Side-chain replacements in a nanobody directed at a KaiB domain

A binder at this site had to cover a patch of small hydrophobic side chains, pair with exposed loop backbone and accommodate both acidic and basic residues nearby. The target was a KaiB domain-containing protein from Cyanobacteriota, and the binder was a 118-residue nanobody. Every structure and binding outcome described here came from computation, and none from experiment.

Target sequence: MGKDWQFEVYFLPDSRYGGRGMLQELRKLLQQRLGENYELMEIDVGAAPEQAEANRVVAIPTLIRRRPLPECRYLGAIDAAKLDCLLELPTQELQ

Starting nanobody: QVQLVEYGGGSVQAGGYLRLSCVASGSDFSPLGLGWYRQAPGKERELVASISFFSRTKYADSVKGRFTISRDNAKNTVYLQMNSLKPEDTAVYYCAAGAYSPSRIDYWGQGTQVTVSS

In silico complex, binder last:
């Protein structure tokens, strides 16, 4: 590992809200805030539906912060303000 | 947060039909699993029909052949076409969104009343 920040994003490539455009924007925002100090696992729900079910993903996009603890998650399209809220503190409530 | 709003409930006579719809609104997301549950007075809430994002469906035995679930992913909407209605179908019908496991529904609508009179 070696990265302080670890995320998973659940998406569908051709969907309106959680598609390739959202992923490109999310990667830019993470790079801008964290440099190289993050890992992002991108999970295509169409290819791995069992993984989405196991993690109780009910909609796309869903962004889960696995590290730092505690884990938290955000449901919906990610913009800079929403990502900044997720990055601030371990006590941020799951949305 | 997910907000689910049901439409299309009402009163019909036995043999009639209704079409319910449920819109998932208030955010920029696409629900993966959607479904309809119902609860008659004095009974537990039961699954009526569910549909995955990829249009895989499940139905309660009591409604197979009479009810059809469908979805419009562009509108975040799920539909329930209810044909050949019987008095036993009288219940509050709830839209639900959650994981594909029936035992774990994370979001419910407020419900819409369906009344079927003989």
């Amino acid at each position: 590992m070696g990265k302080d920040w670890q995320f998973e994003v659940y998406f569908l490539p051709d969907s309106r809200y959680g598609g390739r455009g959202m992923l490109q924007e999310l990667r830019k925002l993470l790079q801008q805030r964290l440099g190289e100090n993050y890992e992002l696992m991108e999970i295509d729900v169409g290819a791995a539906p069992e993984q989405a079910e196991a993690n109780r993903v009910v909609a796309i996009p869903t962004l889960i912060r696995r590290r730092p603890l505690p884990e938290c998650r955000y449901l919906g399209a990610i913009d800079a303000a929403k990502l900044d809220c997720l990055l601030e503190l371990p006590t941020q409530e799951l949305q | 947060q997910v907000q689910l709003v049901e439409y299309g409930g009402g009163s019909v006579q036995a043999g009639g039909y209704l079409r319910l719809s449920c819109v998932a609104s208030g955010s920029d997301f696409s629900p993966l699993g959607l479904g309809w549950y119902r609860q008659a007075p004095g009974k537990e809430r039961e699954l009526v029909a569910s549909i995955s994002f990829f249009s895989r469906t499940k139905y309660a035995d009591s409604v197979k052949g009479r009810f059809t679930i469908s979805r419009d992913n562009a509108k975040n909407t799920v539909y329930l076409q209810m044909n050949s209605l019987k008095p036993e179908d009288t219940a509050v019908y709830y839209c639900a969104a959650g994981a594909y496991s029936p035992s774990r529904i994370d979001y419910w609508g407020q419900g819409t009343q369906v009344t079927v009179s003989s």

Residues were numbered sequentially along each chain, without an antibody numbering scheme. In the starting model, binder residues D28, F29, S30 and L32 of CDR1 lay mainly against target loops. F53 and F54 of CDR2 met target L12, while CDR3 reached target R56 and V58. Each trial made one or more replacements in the binder and was compared with the baseline, the best design up to that point.

1. D28N+G98A+S101G was expected to hurt binding. Binder D28 had rested against target Y17, G76 and A77, hydrogen-bonded to the A77 backbone and formed a salt bridge with K82. Binder G98 and S101 had only grazed target V58 and E53, respectively. The variant could not be placed reliably on the target. Asparagine removed a charge, but the CDR3 replacements could equally have been responsible by altering the loop's shape.

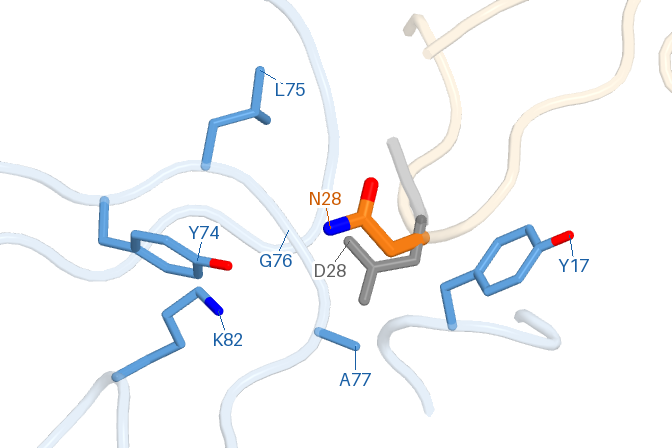
D28N is shown near target Y17, G76, A77 and K82, with the old side chain gray, the new one orange and the target residues blue. Each close-up shows one of several predicted models, with close polar atoms joined by dashes; the text goes by what most predictions agree on, which may be fewer bonds.

2. L32I alone was also expected to hurt. Binder L32 had nestled among target V45, V57, V58, A59 and I60, with a main-chain hydrogen bond to V58. No dependable arrangement emerged for the isoleucine variant. Since the two residues match in size and are similarly hydrophobic, the likely difficulty was shape: isoleucine branches closer to the backbone, where it may have crowded the pairing with the target.

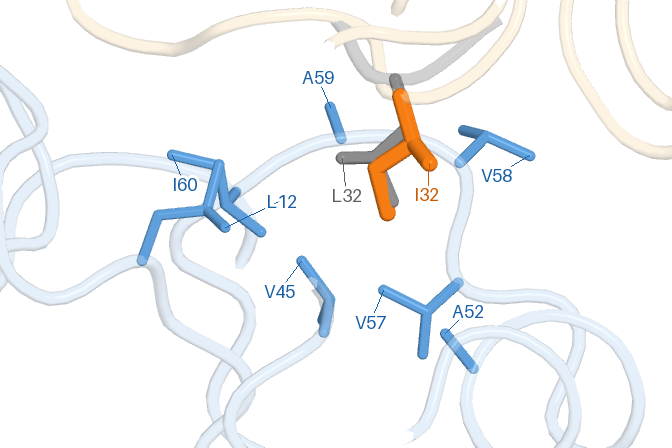
L32I is shown among target V45, V57, V58, A59 and I60.

3. G33D+Y100R+D106S was expected to make little difference and was not kept. Binder R100 formed a salt bridge with target E53, which the tyrosine had only brushed, and binder F29 gained contact with target L75. Against this, S106 gave up most of the aspartate's contact with target V58, and binder R104 ceased to pack against target R56. Binder position 33 stayed at the fringe of target V58. The gains and losses may have cancelled.

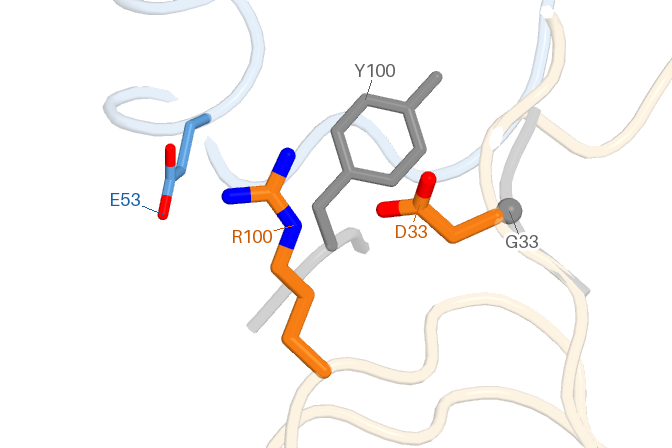
Y100R and G33D are shown with target E53, the old binder overlaid on the new pose.

4. D28Y+L32F+A99V was expected to hurt severely, and the resulting complex was too uncertain to interpret. Aromatic rings replaced both the aspartate that paired with target K82 and the leucine seated in the hydrophobic patch. Binder A99 had made only slight contact with target R56 and V58. Crowding in CDR1 was plausible, although no single replacement could be blamed.

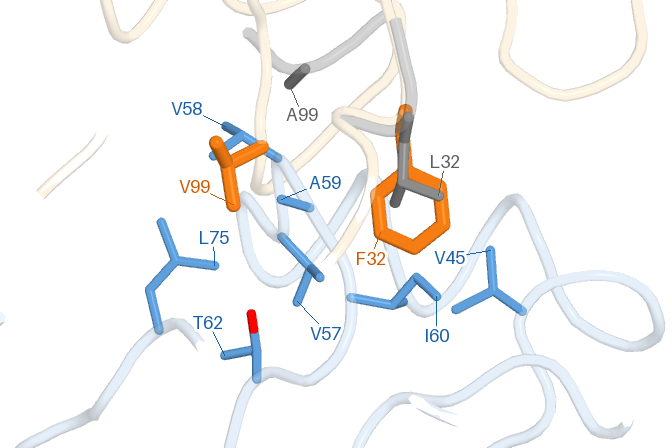
L32F and A99V are overlaid on the earlier pose, near target V45, V57, V58, A59 and I60.

5. F29L+S30G+Y107F was likewise expected to hurt greatly. Binder F29 had lain against target A59, and binder Y107 against target V58. Binder S30 had both touched target I60 and paired with its backbone. Glycine may have made that paired segment too flexible, but the variant had no trustworthy placement from which to judge.

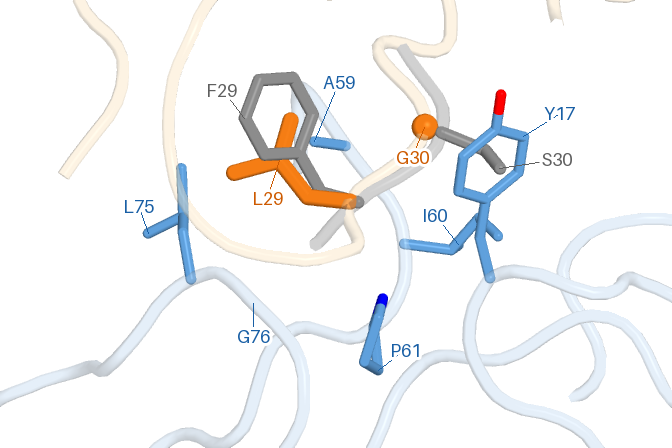
F29L and S30G are shown beside target Y17, A59, I60 and L75.

6. On its own, D28W was expected to hurt. It left the binder without a well-defined position on the target. Tryptophan could not reproduce the salt bridge to target K82, and its bulk probably interfered with the close approach that backbone hydrogen bonding to target A77 required.

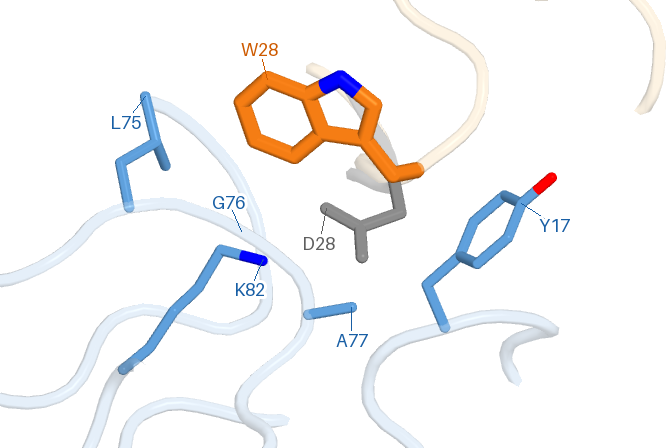
D28W is shown with target Y17, G76, A77 and K82.

7. L32V+G98I+Y107V was expected to hurt by a wide margin. Each original residue had bordered target V58, with binder L32 and Y107 packed against it and G98 scarcely in reach. New contacts could not be assigned with confidence. Valine at position 32 shared the early branching of isoleucine in trial 2, and the other replacements may have worsened the fit.

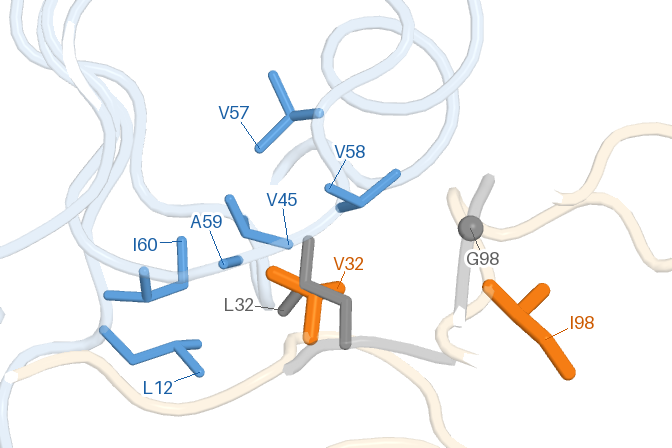
L32V and G98I are shown around target V45, V57, V58 and I60.

8. F29K+S30F+R104Q was expected to hurt badly. Glutamine removed the positive charge that binder R104 had held near target R56, yet no credible complex resulted. Any relief was perhaps outweighed in CDR1, where a charged lysine replaced the ring on target A59 and a large ring replaced the serine beside target I60.

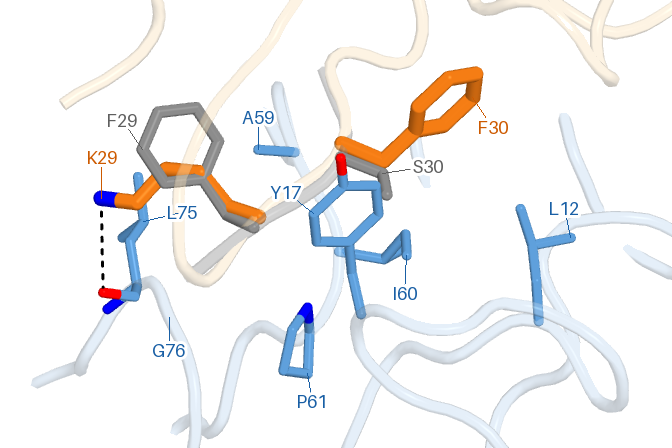
F29K and S30F are shown near target Y17, A59, I60 and L75.

9. G98A+S101G+R104T was expected to hurt. Threonine removed the like-charge pairing with target R56, and CDR1 was untouched, but the binding arrangement again became uncertain. G98A+S101G had also appeared in trial 1, which cast suspicion on that pair. Both positions had made little target contact, so any effect may have come through the conformation of CDR3.

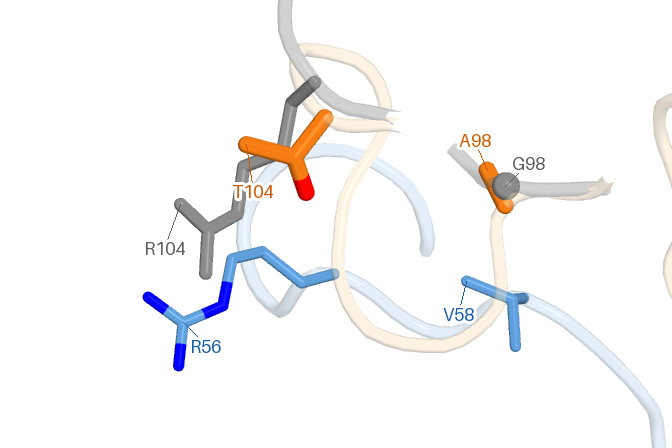
R104T and G98A are superimposed on the earlier pose, with target R56 and V58.

10. D28E+F29N+F54H was expected neither to help nor to hurt, so the starting design remained the baseline. Binder E28 kept contact with target Y17 and A77, including the main-chain bond, but lost G76 and the K82 salt bridge. Binder N29 still met target A59, while H54 lost target G46 and only skimmed L12. The salt bridge and both phenylalanines thus appeared dispensable in this combination, in which the backbone pairing survived.

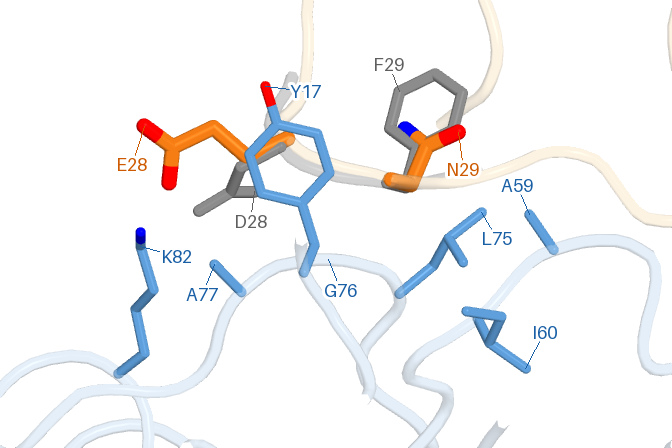
D28E and F29N are shown with target Y17, A59, A77 and K82.

11. P31I+S103R was expected to help, and the variant became the baseline. Binder I31 made only glancing contact with target V58 and A59, as the proline had, and neither serine nor arginine at position 103 held a steady target contact. The contacts therefore did not explain the gain. Removing proline might have relaxed CDR1, but the two replacements were not tested separately.

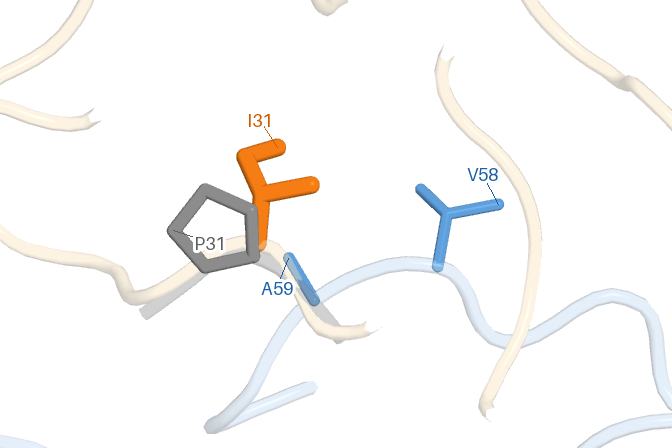
P31I is shown next to target V58 and A59.

12. S101H was expected to leave binding about unchanged and was not adopted. The histidine in CDR3 packed against target E53 and hydrogen-bonded to it, whereas serine had hardly reached it. Polar groups must give up bonds to water in order to pair, which may be why the added contact brought no clear benefit.

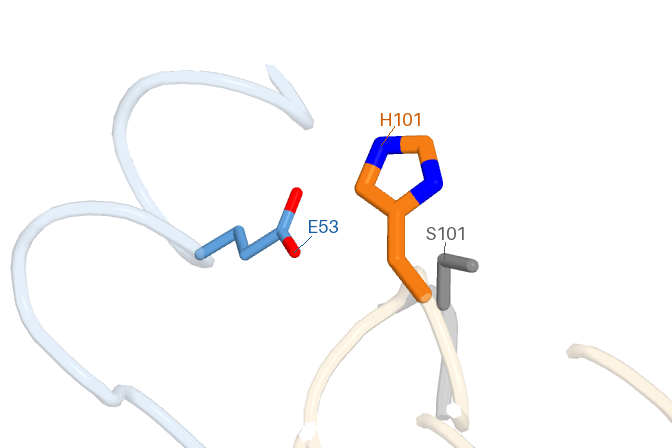
S101H is shown beside target E53.

13. S30L+A99S+S101H was expected to help, and all three replacements were carried forward. Binder L30 preserved the packing and backbone bond with target I60 and extended to Y17, while binder I31 settled against target V58. Binder S99 touched target E53 as alanine had, and H101 this time only grazed it. The added hydrophobic contact made leucine a plausible contributor, though it was not isolated.

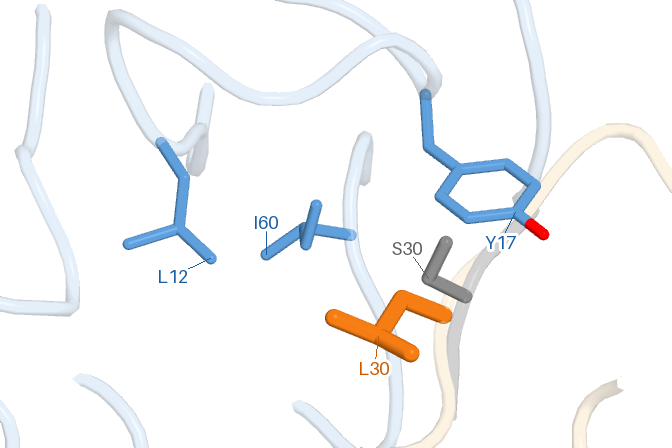
S30L is shown with target L12, Y17 and I60.

14. Together, F53V+R104T+D106R were expected to help and entered the baseline. Binder V53 retained contact with target L12. Binder T104 stayed against target R56 but lost the arginine's hydrogen bond to the target E53 backbone. Binder R106 still packed against target V58, despite bringing a like charge near R56. Elsewhere, binder F54 gained contact with target L12, binder S99 exchanged packing for a hydrogen bond with target E53, and binder I31 and Y107 no longer packed against target V58. This mixed rearrangement pointed to no single cause.

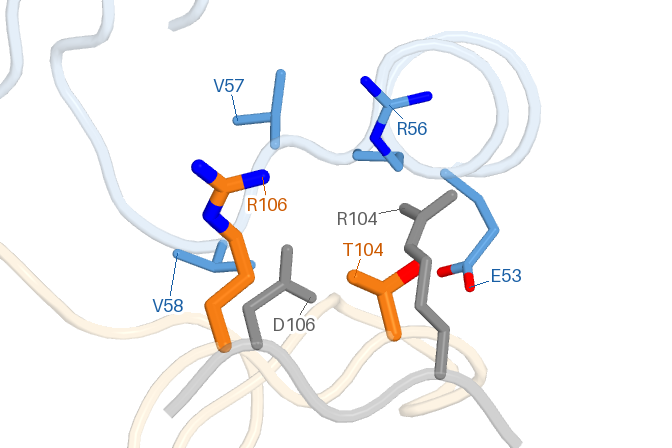
D106R and R104T are shown with target E53, R56, V57 and V58.

15. L30F was expected to hurt sharply and was discarded. The phenylalanine kept the interactions with target I60 and added contact with S15, R16 and Y17. In CDR3, however, binder S99 and R103 lost their hydrogen bonds to target E53, and R103 also lost its packing there, although S99 regained packing on that residue and Y107 on target V58. The larger ring may have shifted the binder at the expense of these distant bonds. Phenylalanine at this position had also accompanied the large predicted loss in trial 8.

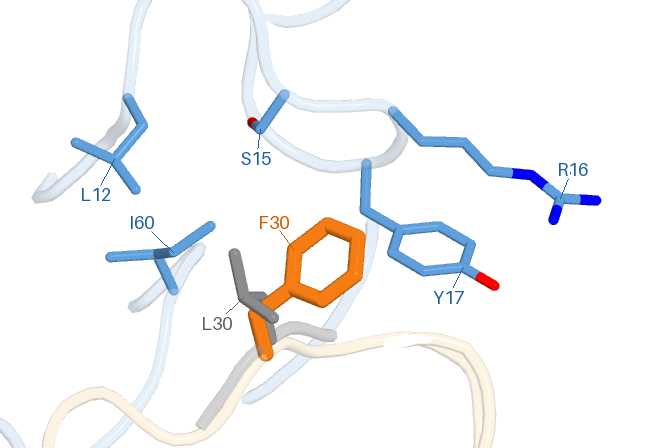
L30F is shown among target S15, R16, Y17 and I60.

16. The single replacement P102E was expected to help and was retained. Glutamate, like proline before it, lay only at the edge of target E53, so direct contacts offered no explanation. Releasing proline's backbone constraint, or adding a well-solvated side chain, may have favored a more suitable CDR3 conformation.

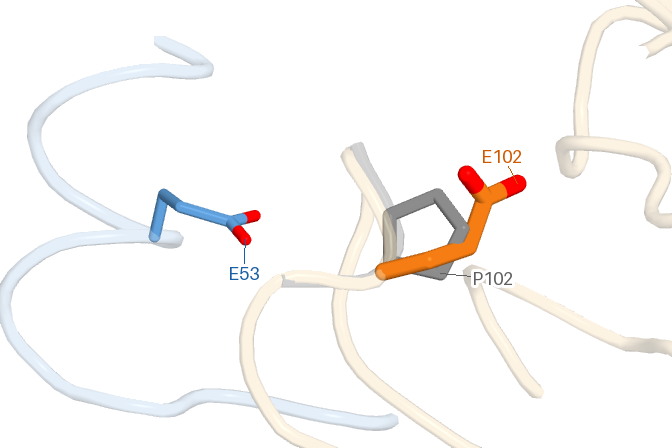
P102E is shown near target E53.

17. R106D, which restored the starting residue, was expected to hurt and was not kept. Binder R106 had hydrogen-bonded to the backbone of target R56 and packed against V58, while lying near the like-charged R73. Aspartate kept the V58 contact and formed a salt bridge with target R56, and binder H101 gained contact with target P49, but the bond to the R56 backbone was lost. In this setting, arginine's reach to the main chain seemed to matter more than complementary charge.

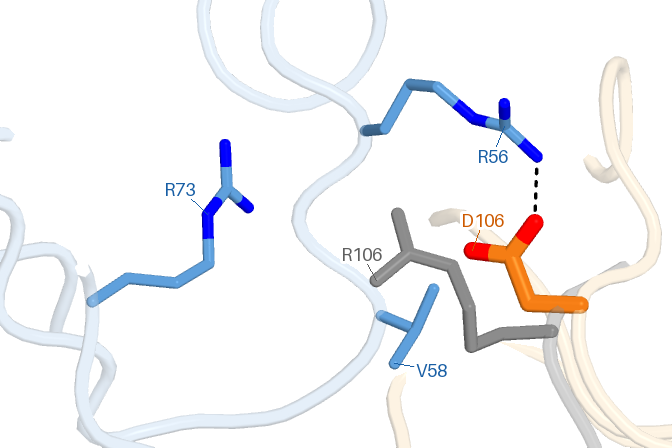
R106D is shown with target R56, V58 and R73.

The best design was the one from trial 16, which carried S30L+P31I+F53V+A99S+S101H+P102E+S103R+R104T+D106R. Its interface was modelled with confidence, and it was predicted to bind far better than the starting nanobody.

Final nanobody: QVQLVEYGGGSVQAGGYLRLSCVASGSDFLILGLGWYRQAPGKERELVASISVFSRTKYADSVKGRFTISRDNAKNTVYLQMNSLKPEDTAVYYCAAGSYHERTIRYWGQGTQVTVSS

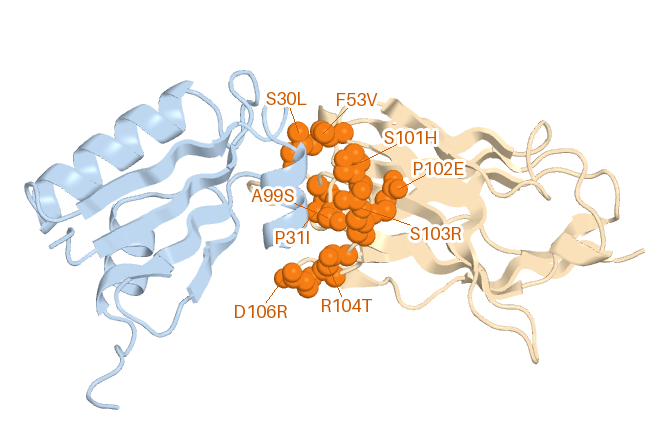
The final complex is shown with the target pale blue, the binder pale orange and the side chains that differ from the start as orange spheres.

The predictions favored a binder whose CDR1 paired its backbone with the target's, through binder positions 28, 30 and 32 opposite target A77, I60 and V58. Position 28 suited an acidic residue, even without the salt bridge to target K82. Position 30 accommodated serine or leucine, and position 32 favored leucine for the hydrophobic patch. Binder positions 29, 53 and 54 appeared more tolerant, at least in combined replacements.

In CDR3, the favored design placed S99, Y100, H101 and R103 along the target helix bearing P49, E50 and E53, held there largely by hydrogen bonds and a salt bridge from binder R103 to target E50. Glutamate was preferred to proline at binder position 102, and arginine to aspartate at 106. The predictions argued against aromatic bulk at binder positions 28 and 30, against branching next to the backbone at 32 and, less directly, against G98A+S101G. They also cautioned against counting on an added contact or salt bridge when it came at the cost of existing hydrogen bonds.